The target was a DUF4259 domain-containing protein from Hamadaea, a member of a family named for a domain of unknown function; the sequence shown may be one domain of it.

Target sequence: MGTWDAGPFDNDDAADWLDDLASSDPAEWSDIIAETLTTVVDYEDYLEFPEAAEAVAAAAVVASQLPGMAAYSPEVLDDDGELDFSQALRDLAVQALDRVTGEDSEWRELWSDGDDSAFEVVRELRAALAAS

The starting design was a 93-residue helical minibinder.

Starting design: SNIIEEVRRRIERTGSERLENVINRFAEYLDKYKNSEDEERRRGRKLMVLLLMNLLRRKLGEYLEEVGGESEEDKELLELVEKMVREYRKAIQ

The predicted pose of the binder on its target:
Amino acid sequence: MGTWDAGPFDNDDAADWLDDLASSDPAEWSDIIAETLTTVVDYEDYLEFPEAAEAVAAAAVVASQLPGMAAYSPEVLDDDGELDFSQALRDLAVQALDRVTGEDSEWRELWSDGDDSAFEVVRELRAALAAS
Amino acid sequence: SNIIEEVRRRIERTGSERLENVINRFAEYLDKYKNSEDEERRRGRKLMVLLLMNLLRRKLGEYLEEVGGESEEDKELLELVEKMVREYRKAIQ
């Protein structure tokens, strides 16, 4: 299966997080994204799928504003114009993606039984975020 | 009785939070998949259901290895999970 079904917004946990973000004031988006990412970066125990999926979605939103990454831009956010996420937020997203694909992660365990599509998505997001 | 609920009840008796989380997530995604009107959401839910069944089997295997896996109760749980997986893979293909 390609990346269509394993994309950063394709599971319900990610999609619900995205809908909640879209329903909030755009002025709050950076704070909401930072909180989502920090939750997984700071988590020292077994990381469960819902929180991990939300972090991947948050990282995808941040990465979508980078050159060449507009394919990850979700339509539900299109009405809010171009967004400028800070370097600190991009660095936090890289850290969160490393945590989600690392040890003690339900996200990693679940997708390890599938094809490589979800991991390819994360690698693409991470590469763009790290290069920015 | 519903095979998912029987599996859930037996998993609760194991005391394994990880097994409980996986069966509960499976049941939630399966319910949403069955009730999907949006084809894109339905496809994502189907994939999650399939992967959660794989994860449940792996975590059950890990649990059984940890506890020795020889009791009649352990054998019955394994058989029931395998039956559930076979039935739902066929149903959602």

It sat on a strongly acidic surface. Its helix 2 ran beside target residues D12, D13, Y46, E48 and P50, with the binder's Y29 hydrogen-bonded to D13 and to the backbone of D12 and D13, and its K32 in a salt bridge with D12. Helix 3 supplied most of the rest. At one end, binder R41, R43 and R45 paired with target acids D5, D12, D16 and D19; in the middle, binder L47, M48, L51, L52 and L55 lay against a greasy patch built around target F49, L110 and W111; at the far end, binder R58 and K59 met D113 and E109. Every pose and every outcome below is what a structure prediction model expects, not a laboratory measurement, and real binding may differ.

Each trial altered the best design so far, called the baseline, and a variant replaced it only when predicted to bind better.

## Trial 1: L47W/N54Q

Both swaps fell on helix 3. In the baseline, L47 rested against target D5, A6 and W111, while N54 lay against D113 further along. In the L47W/N54Q variant, the bond with the target was predicted to be weaker than in the baseline, which therefore stayed as it was. W47 left all three of its old neighbors and leaned on target W4 instead, and Q54 made only slight contact with D113. Elsewhere, binder R25 gained a salt bridge with E48, but N21 lost its hydrogen bond to that same residue and L55 lost its contact with E106. Tryptophan's bulk may have been hard to fit where leucine had been, though the two swaps were not separated.

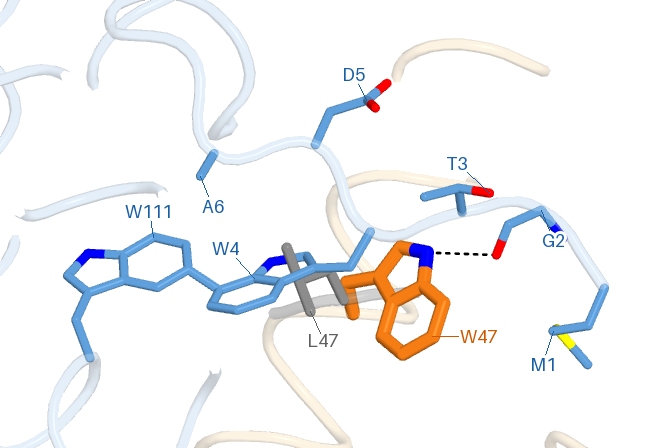
L47W, with the old side chain in gray, the new one in orange and the target's residues, including W4, D5, A6 and W111, in blue. Throughout, dashed lines are the polar contacts of just the one model drawn; the description keeps to bonds found in a majority of the models.

## Trial 2: R41Q/N54S

R41, near the start of helix 3, formed salt bridges with target D12, D16 and D19. N54 again touched D113. R41Q/N54S: a worse binder, according to the model, and the baseline was kept. Q41 held no lasting contact with the target, whereas S54 kept its place against D113 and added a hydrogen bond to it. R25 also gained contact with F49. Glutamine carries no charge, so the loss of a positive partner for three acids is a plausible reason, although the pairing leaves some doubt.

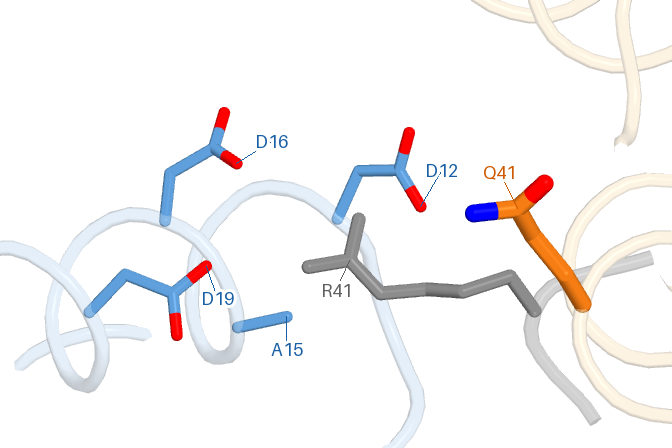
R41Q, shown with target residues D12, A15, D16 and D19.

## Trial 3: S16N/L51V

S16 sat in the loop before helix 2 and had no steady contact with the target. L51, in the middle of helix 3, lay against L110 and W111. With S16N/L51V introduced, the predicted verdict for binding was improvement, and both swaps were carried into the new baseline. V51 kept both of its predecessor's neighbors, and N16, like the serine, touched nothing on the target. The other changes looked unhelpful if anything: binder E62 came near the like-charged E109, and N54 lost its packing against D113. The contacts do not explain the gain, nor do they show which swap produced it.

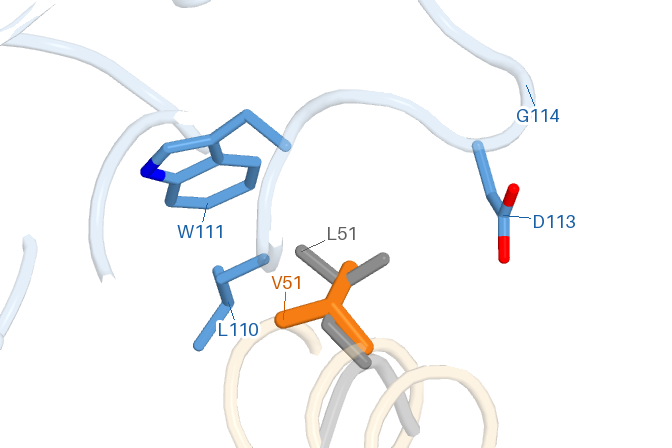
L51V, shown with target residues L110, W111, D113 and G114.

## Trial 4: Y29F

Y29, on helix 2, lay against target D12, hydrogen-bonded to that residue's backbone, and formed another hydrogen bond with D13. Relative to the baseline, Y29F was predicted to make the interaction with the target much weaker, and it was not carried forward. The model found no placement of this variant that it could trust, so no new contacts can be described. Phenylalanine keeps the ring but lacks tyrosine's hydroxyl, and the lost hydrogen bonding is the likely cause.

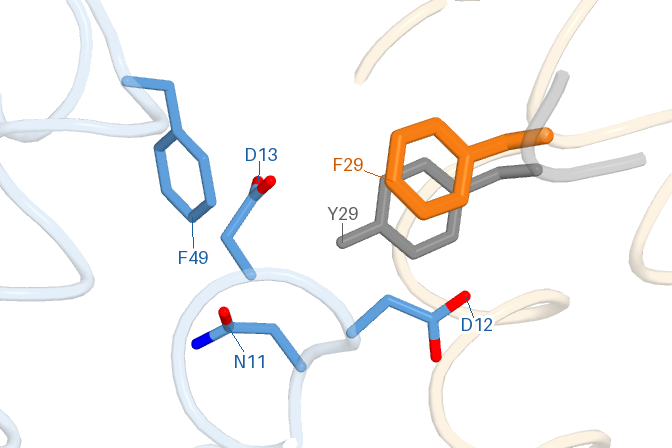
Y29F, shown with target residues N11, D12, D13 and F49.

## Trial 5: R58Y

R58, towards the end of helix 3, made a salt bridge with target D113 and a hydrogen bond to the backbone of E109. Now, when it came to R58Y, binding to the target was expected to get much worse, and the baseline stood. The variant's position on the target could not be predicted reliably. Tyrosine can form hydrogen bonds but has no positive charge to offer D113, which probably counted against it.

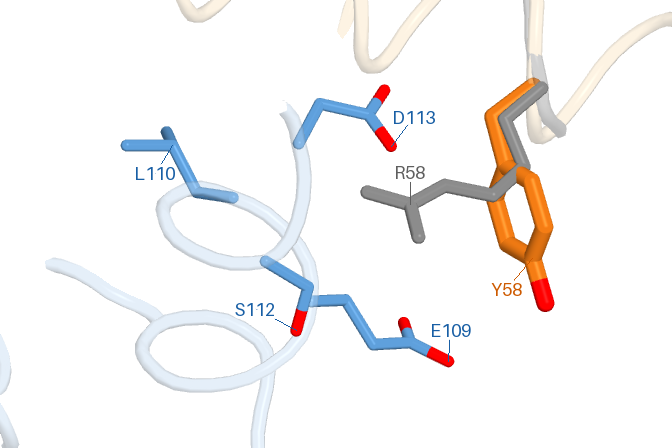
R58Y, with the variant laid onto the earlier design's pose, beside target residues E109, L110, S112 and D113.

## Trial 6: L47Q

This trial returned to L47, which still touched target D5, A6 and W111. Predicted engagement of the target by the L47Q variant intensified, and the swap joined the baseline. Q47 stayed against D5 and W111 and gave up only A6. A polar side chain of moderate size may suit a spot shared by an acid and an aromatic ring better than leucine does; it is also far less bulky than the tryptophan tried here earlier.

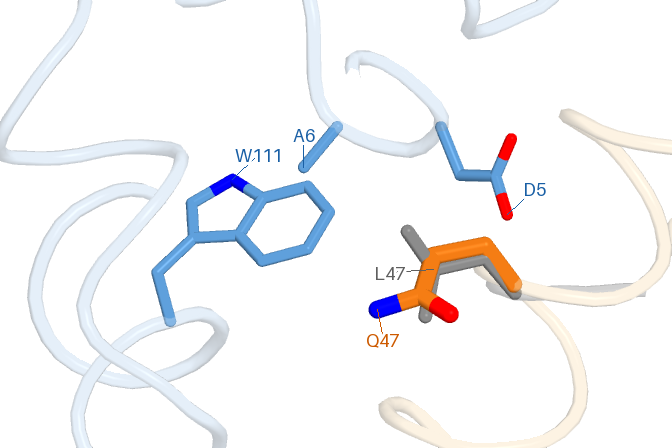
L47Q, shown with target residues D5, A6 and W111.

## Trial 7: Y29H

In the baseline, helix 2's Y29 lay against target D12 and was hydrogen-bonded to its backbone. In the Y29H variant, the bond with the target was predicted to be weaker than in the baseline, so tyrosine remained. H29 had no steady contact with the target at all. Histidine is polar, but it is smaller than tyrosine and may not have reached D12; polarity without reach appeared insufficient here.

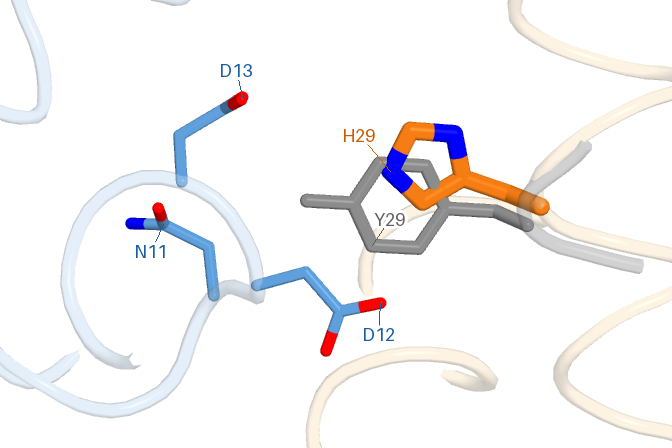
Y29H, shown with target residues N11, D12 and D13.

## Trial 8: V51T/L55I

Both residues belonged to helix 3's central stretch. V51 lay against target L110 and W111, and L55 against E109 and L110. V51T/L55I: a much worse binder, as modelled, and neither swap was kept. The complex could no longer be placed with confidence. Threonine is close to valine in size but more polar, which may have been a poor match for L110 and W111. Isoleucine's share in the result remains unknown.

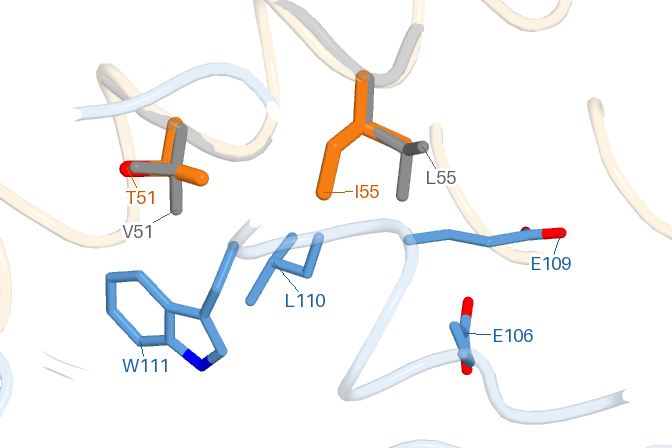
V51T and L55I, with the variant laid onto the earlier design's pose, beside target residues E106, E109, L110 and W111.

## Trial 9: M48H

M48, on helix 3, reached into the greasy patch and touched target N11, F49, L110 and W111. With M48H introduced, the predicted verdict for binding was severe impairment, and methionine stayed in the baseline. H48 kept F49 and L110 and gained a hydrogen bond to E106, but lost N11 and W111. The whole binder also shifted: R18 moved from Y46 to a salt bridge with D45, E40 came against W4, and Y29 lost its contacts with D12. A likely reason is that histidine, more polar than methionine, filled this largely nonpolar site less well.

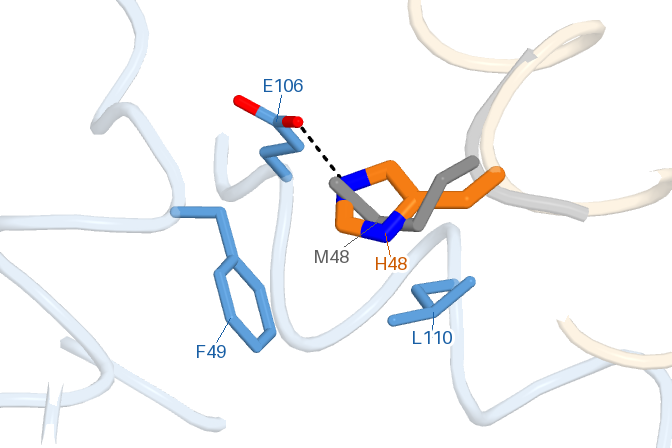
M48H, with the old binder laid onto the new pose, beside target residues F49, E106 and L110.

## Trial 10: R41Q/L52M

R41 held its salt bridges with target D12, D16 and D19 and also touched A15. L52, further along helix 3, lay against L110. Relative to the baseline, R41Q/L52M was predicted to make the interaction with the target far weaker, and the baseline was unchanged. No dependable pose emerged. As before, glutamine removed the charge facing three acids, a probable handicap, but the contribution of L52M cannot be told apart.

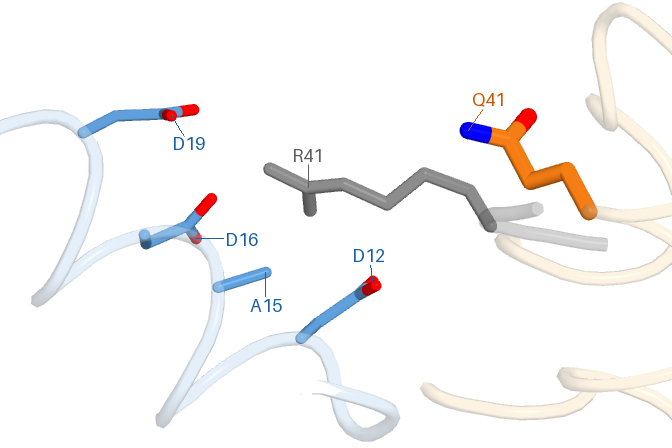
R41Q, with the variant laid onto the earlier design's pose, beside target residues D12, A15, D16 and D19.

## Trial 11: K32M

K32, near the end of helix 2, formed a salt bridge with target D12. Now, when it came to K32M, binding to the target was expected to get much worse, and lysine was retained. The predicted placement was too uncertain to read any contacts from. Methionine is also long and flexible but uncharged, so the missing positive charge beside D12 is the likeliest explanation.

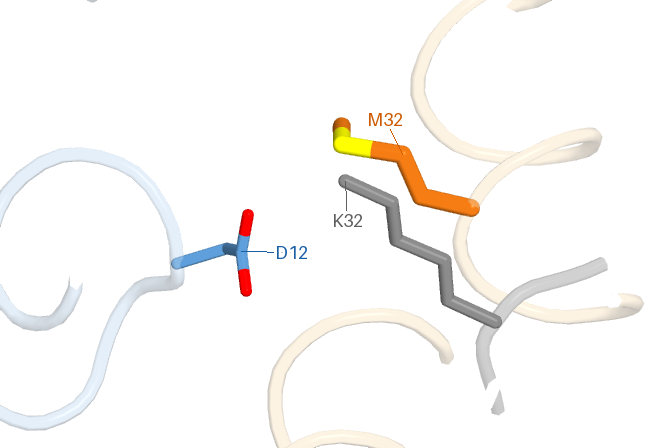
K32M, shown with target residue D12.

## Trial 12: L55H

L55, on helix 3, lay against target E109 and L110. Predicted engagement of the target by the L55H variant intensified, and histidine entered the baseline. H55 turned to E106, packing against it and forming a hydrogen bond, while M48 lost its contact with L110. A polar side chain able to hydrogen-bond with an acid probably made better use of this position, even at some cost in greasy contact.

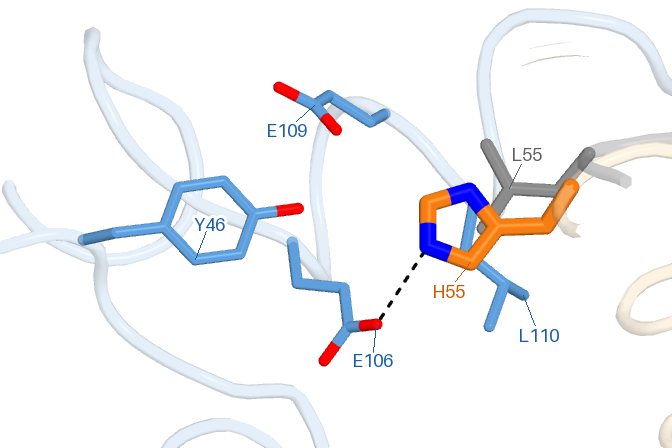
L55H, shown with target residues Y46, E106, E109 and L110.

## Trial 13: R18L/E40Y

R18, at the start of helix 2, lay against target Y46. E40, at the start of helix 3, had no steady contact with the target. In the R18L/E40Y variant, the bond with the target was predicted to be far weaker than in the baseline, which was left alone. The model could not settle where this binder would sit. Leucine gives up arginine's length and charge on an acidic surface, which may have hurt, but E40Y could equally have been responsible.

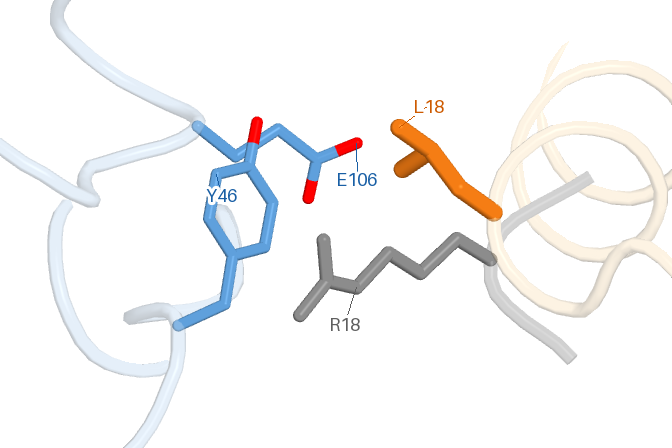
R18L, shown with target residues Y46 and E106.

## Trial 14: N54H

N54, on the later part of helix 3, by now made only marginal contact with target D113. N54H: a worse binder, by prediction, and asparagine stayed. H54 touched D113 just as lightly, and no other contact changed. The contacts therefore offer no explanation.

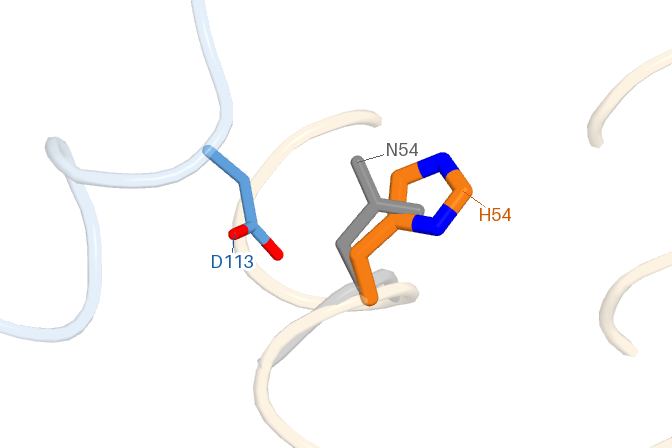
N54H, shown with target residue D113.

## Trial 15: R41D/L52I

R41 still bridged target D12, D16 and D19 and touched A15, and L52 lay against L110. With R41D/L52I introduced, the predicted verdict for binding was severe impairment, and the baseline held. No trustworthy pose was found. Aspartate would set a negative charge before three others, so repulsion is a reasonable inference, though L52I was never tested alone.

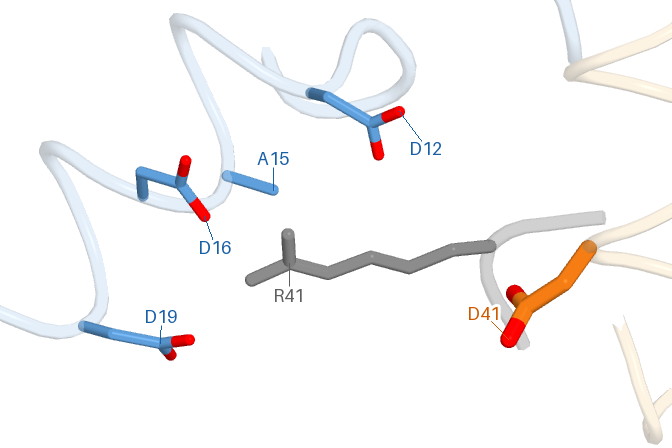
R41D, shown with target residues D12, A15, D16 and D19.

## Trial 16: R25E/R41D

Here two arginines became acids. R25, on helix 2, formed salt bridges with target E48 and E106 and lay against P50; R41 had its usual partners, D12, D16 and D19, along with A15. Relative to the baseline, R25E/R41D was predicted to make the interaction with the target far weaker, and neither swap was adopted. Again the binder could not be positioned reliably. Like charges facing each other at both sites probably explain this, in proportions that cannot be assigned.

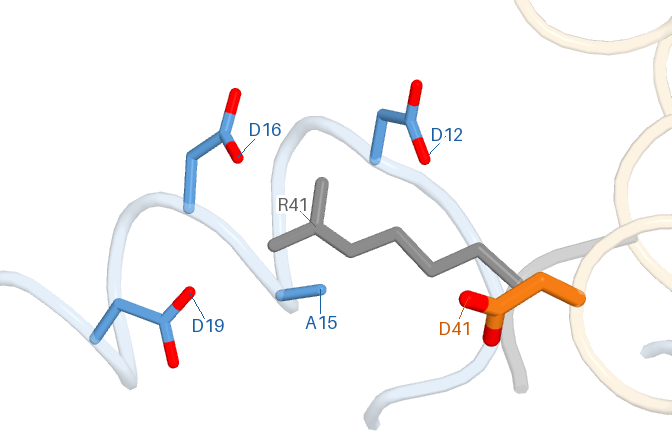
R41D, with the variant laid onto the earlier design's pose, beside target residues D12, A15, D16 and D19.

## Trial 17: K59R

K59, near the end of helix 3, made a salt bridge with target E109 and a hydrogen bond to Y46. Now, when it came to K59R, binding to the target was expected to get worse, and lysine stayed. R59 kept the salt bridge but lost the hydrogen bond to Y46. That loss may be the reason, since the positive charge itself was preserved.

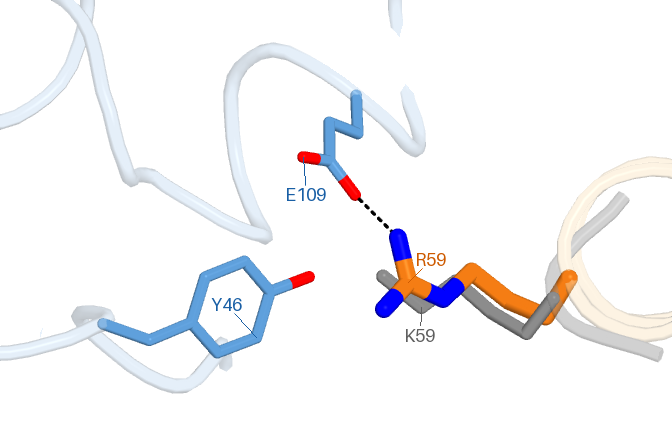
K59R, shown with target residues Y46 and E109.

## Trial 18: R18K

R18, on helix 2, lay against target Y46. Predicted engagement of the target by the R18K variant persisted essentially unchanged, so the baseline kept its arginine. K18 lay against Y46 just as arginine had. Both side chains are long and positively charged, which probably made them interchangeable here.

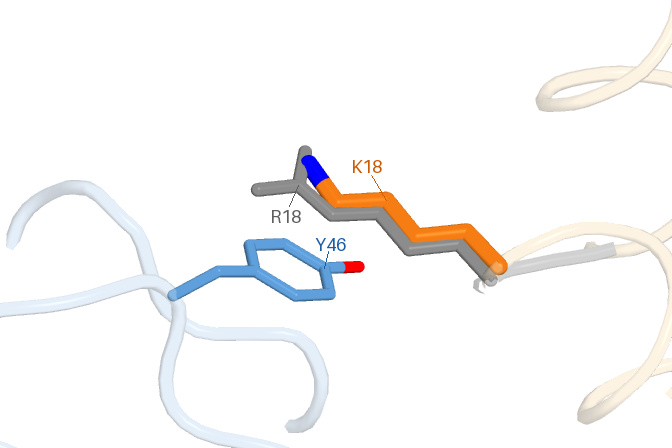
R18K, shown with target residue Y46.

## What this target wants from a binder

The best design overall was the baseline left by trial 12, carrying S16N, L47Q, L51V and L55H. It was predicted to bind far better than the starting design, with a confidently modelled interface.

Final design: SNIIEEVRRRIERTGNERLENVINRFAEYLDKYKNSEDEERRRGRKQMVLVLMNHLRRKLGEYLEEVGGESEEDKELLELVEKMVREYRKAIQ

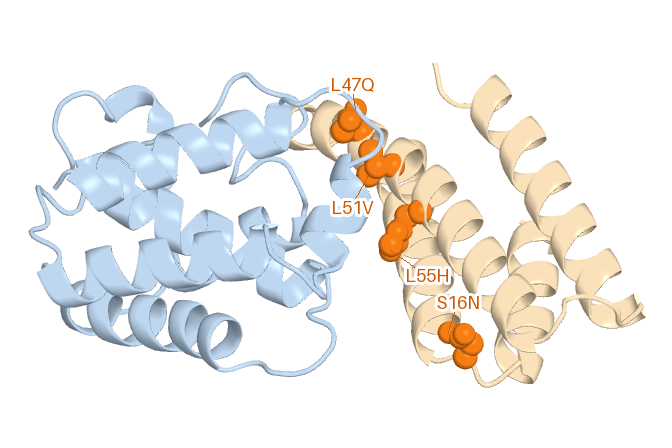
The whole final complex, with the target in pale blue, the binder in pale orange and the side chains that differ from the start as orange spheres.

The predictions favor a binder that answers this target's acids with positive charge. K32 beside D12 and R58 beside D113 and E109 each looked essential when swapped alone. R41, facing D12, D16 and D19, fared badly as glutamine or aspartate, though always alongside another swap; R25, near E48 and E106, was tested only once, in such a pair. K59 appeared to need lysine itself, while position 18 accepted either arginine or lysine.

Position 29 favored tyrosine, whose ring and hydroxyl together seemed to matter against D12 and D13: phenylalanine and histidine both fell short. In the greasy patch around F49, L110 and W111, methionine at position 48 was preferred to histidine. Valine at 51 is a sound choice, although it arrived with S16N, and threonine there was tried only together with L55I.

Not every contact near that patch should be greasy. Glutamine at 47, beside D5 and W111, and histidine at 55, beside E106, each improved the prediction alone. Asparagine at 54 is best left in place, since histidine did worse there for no visible reason. Above all, the predictions advise against removing positive charge that faces an acid, and against putting negative charge in its place.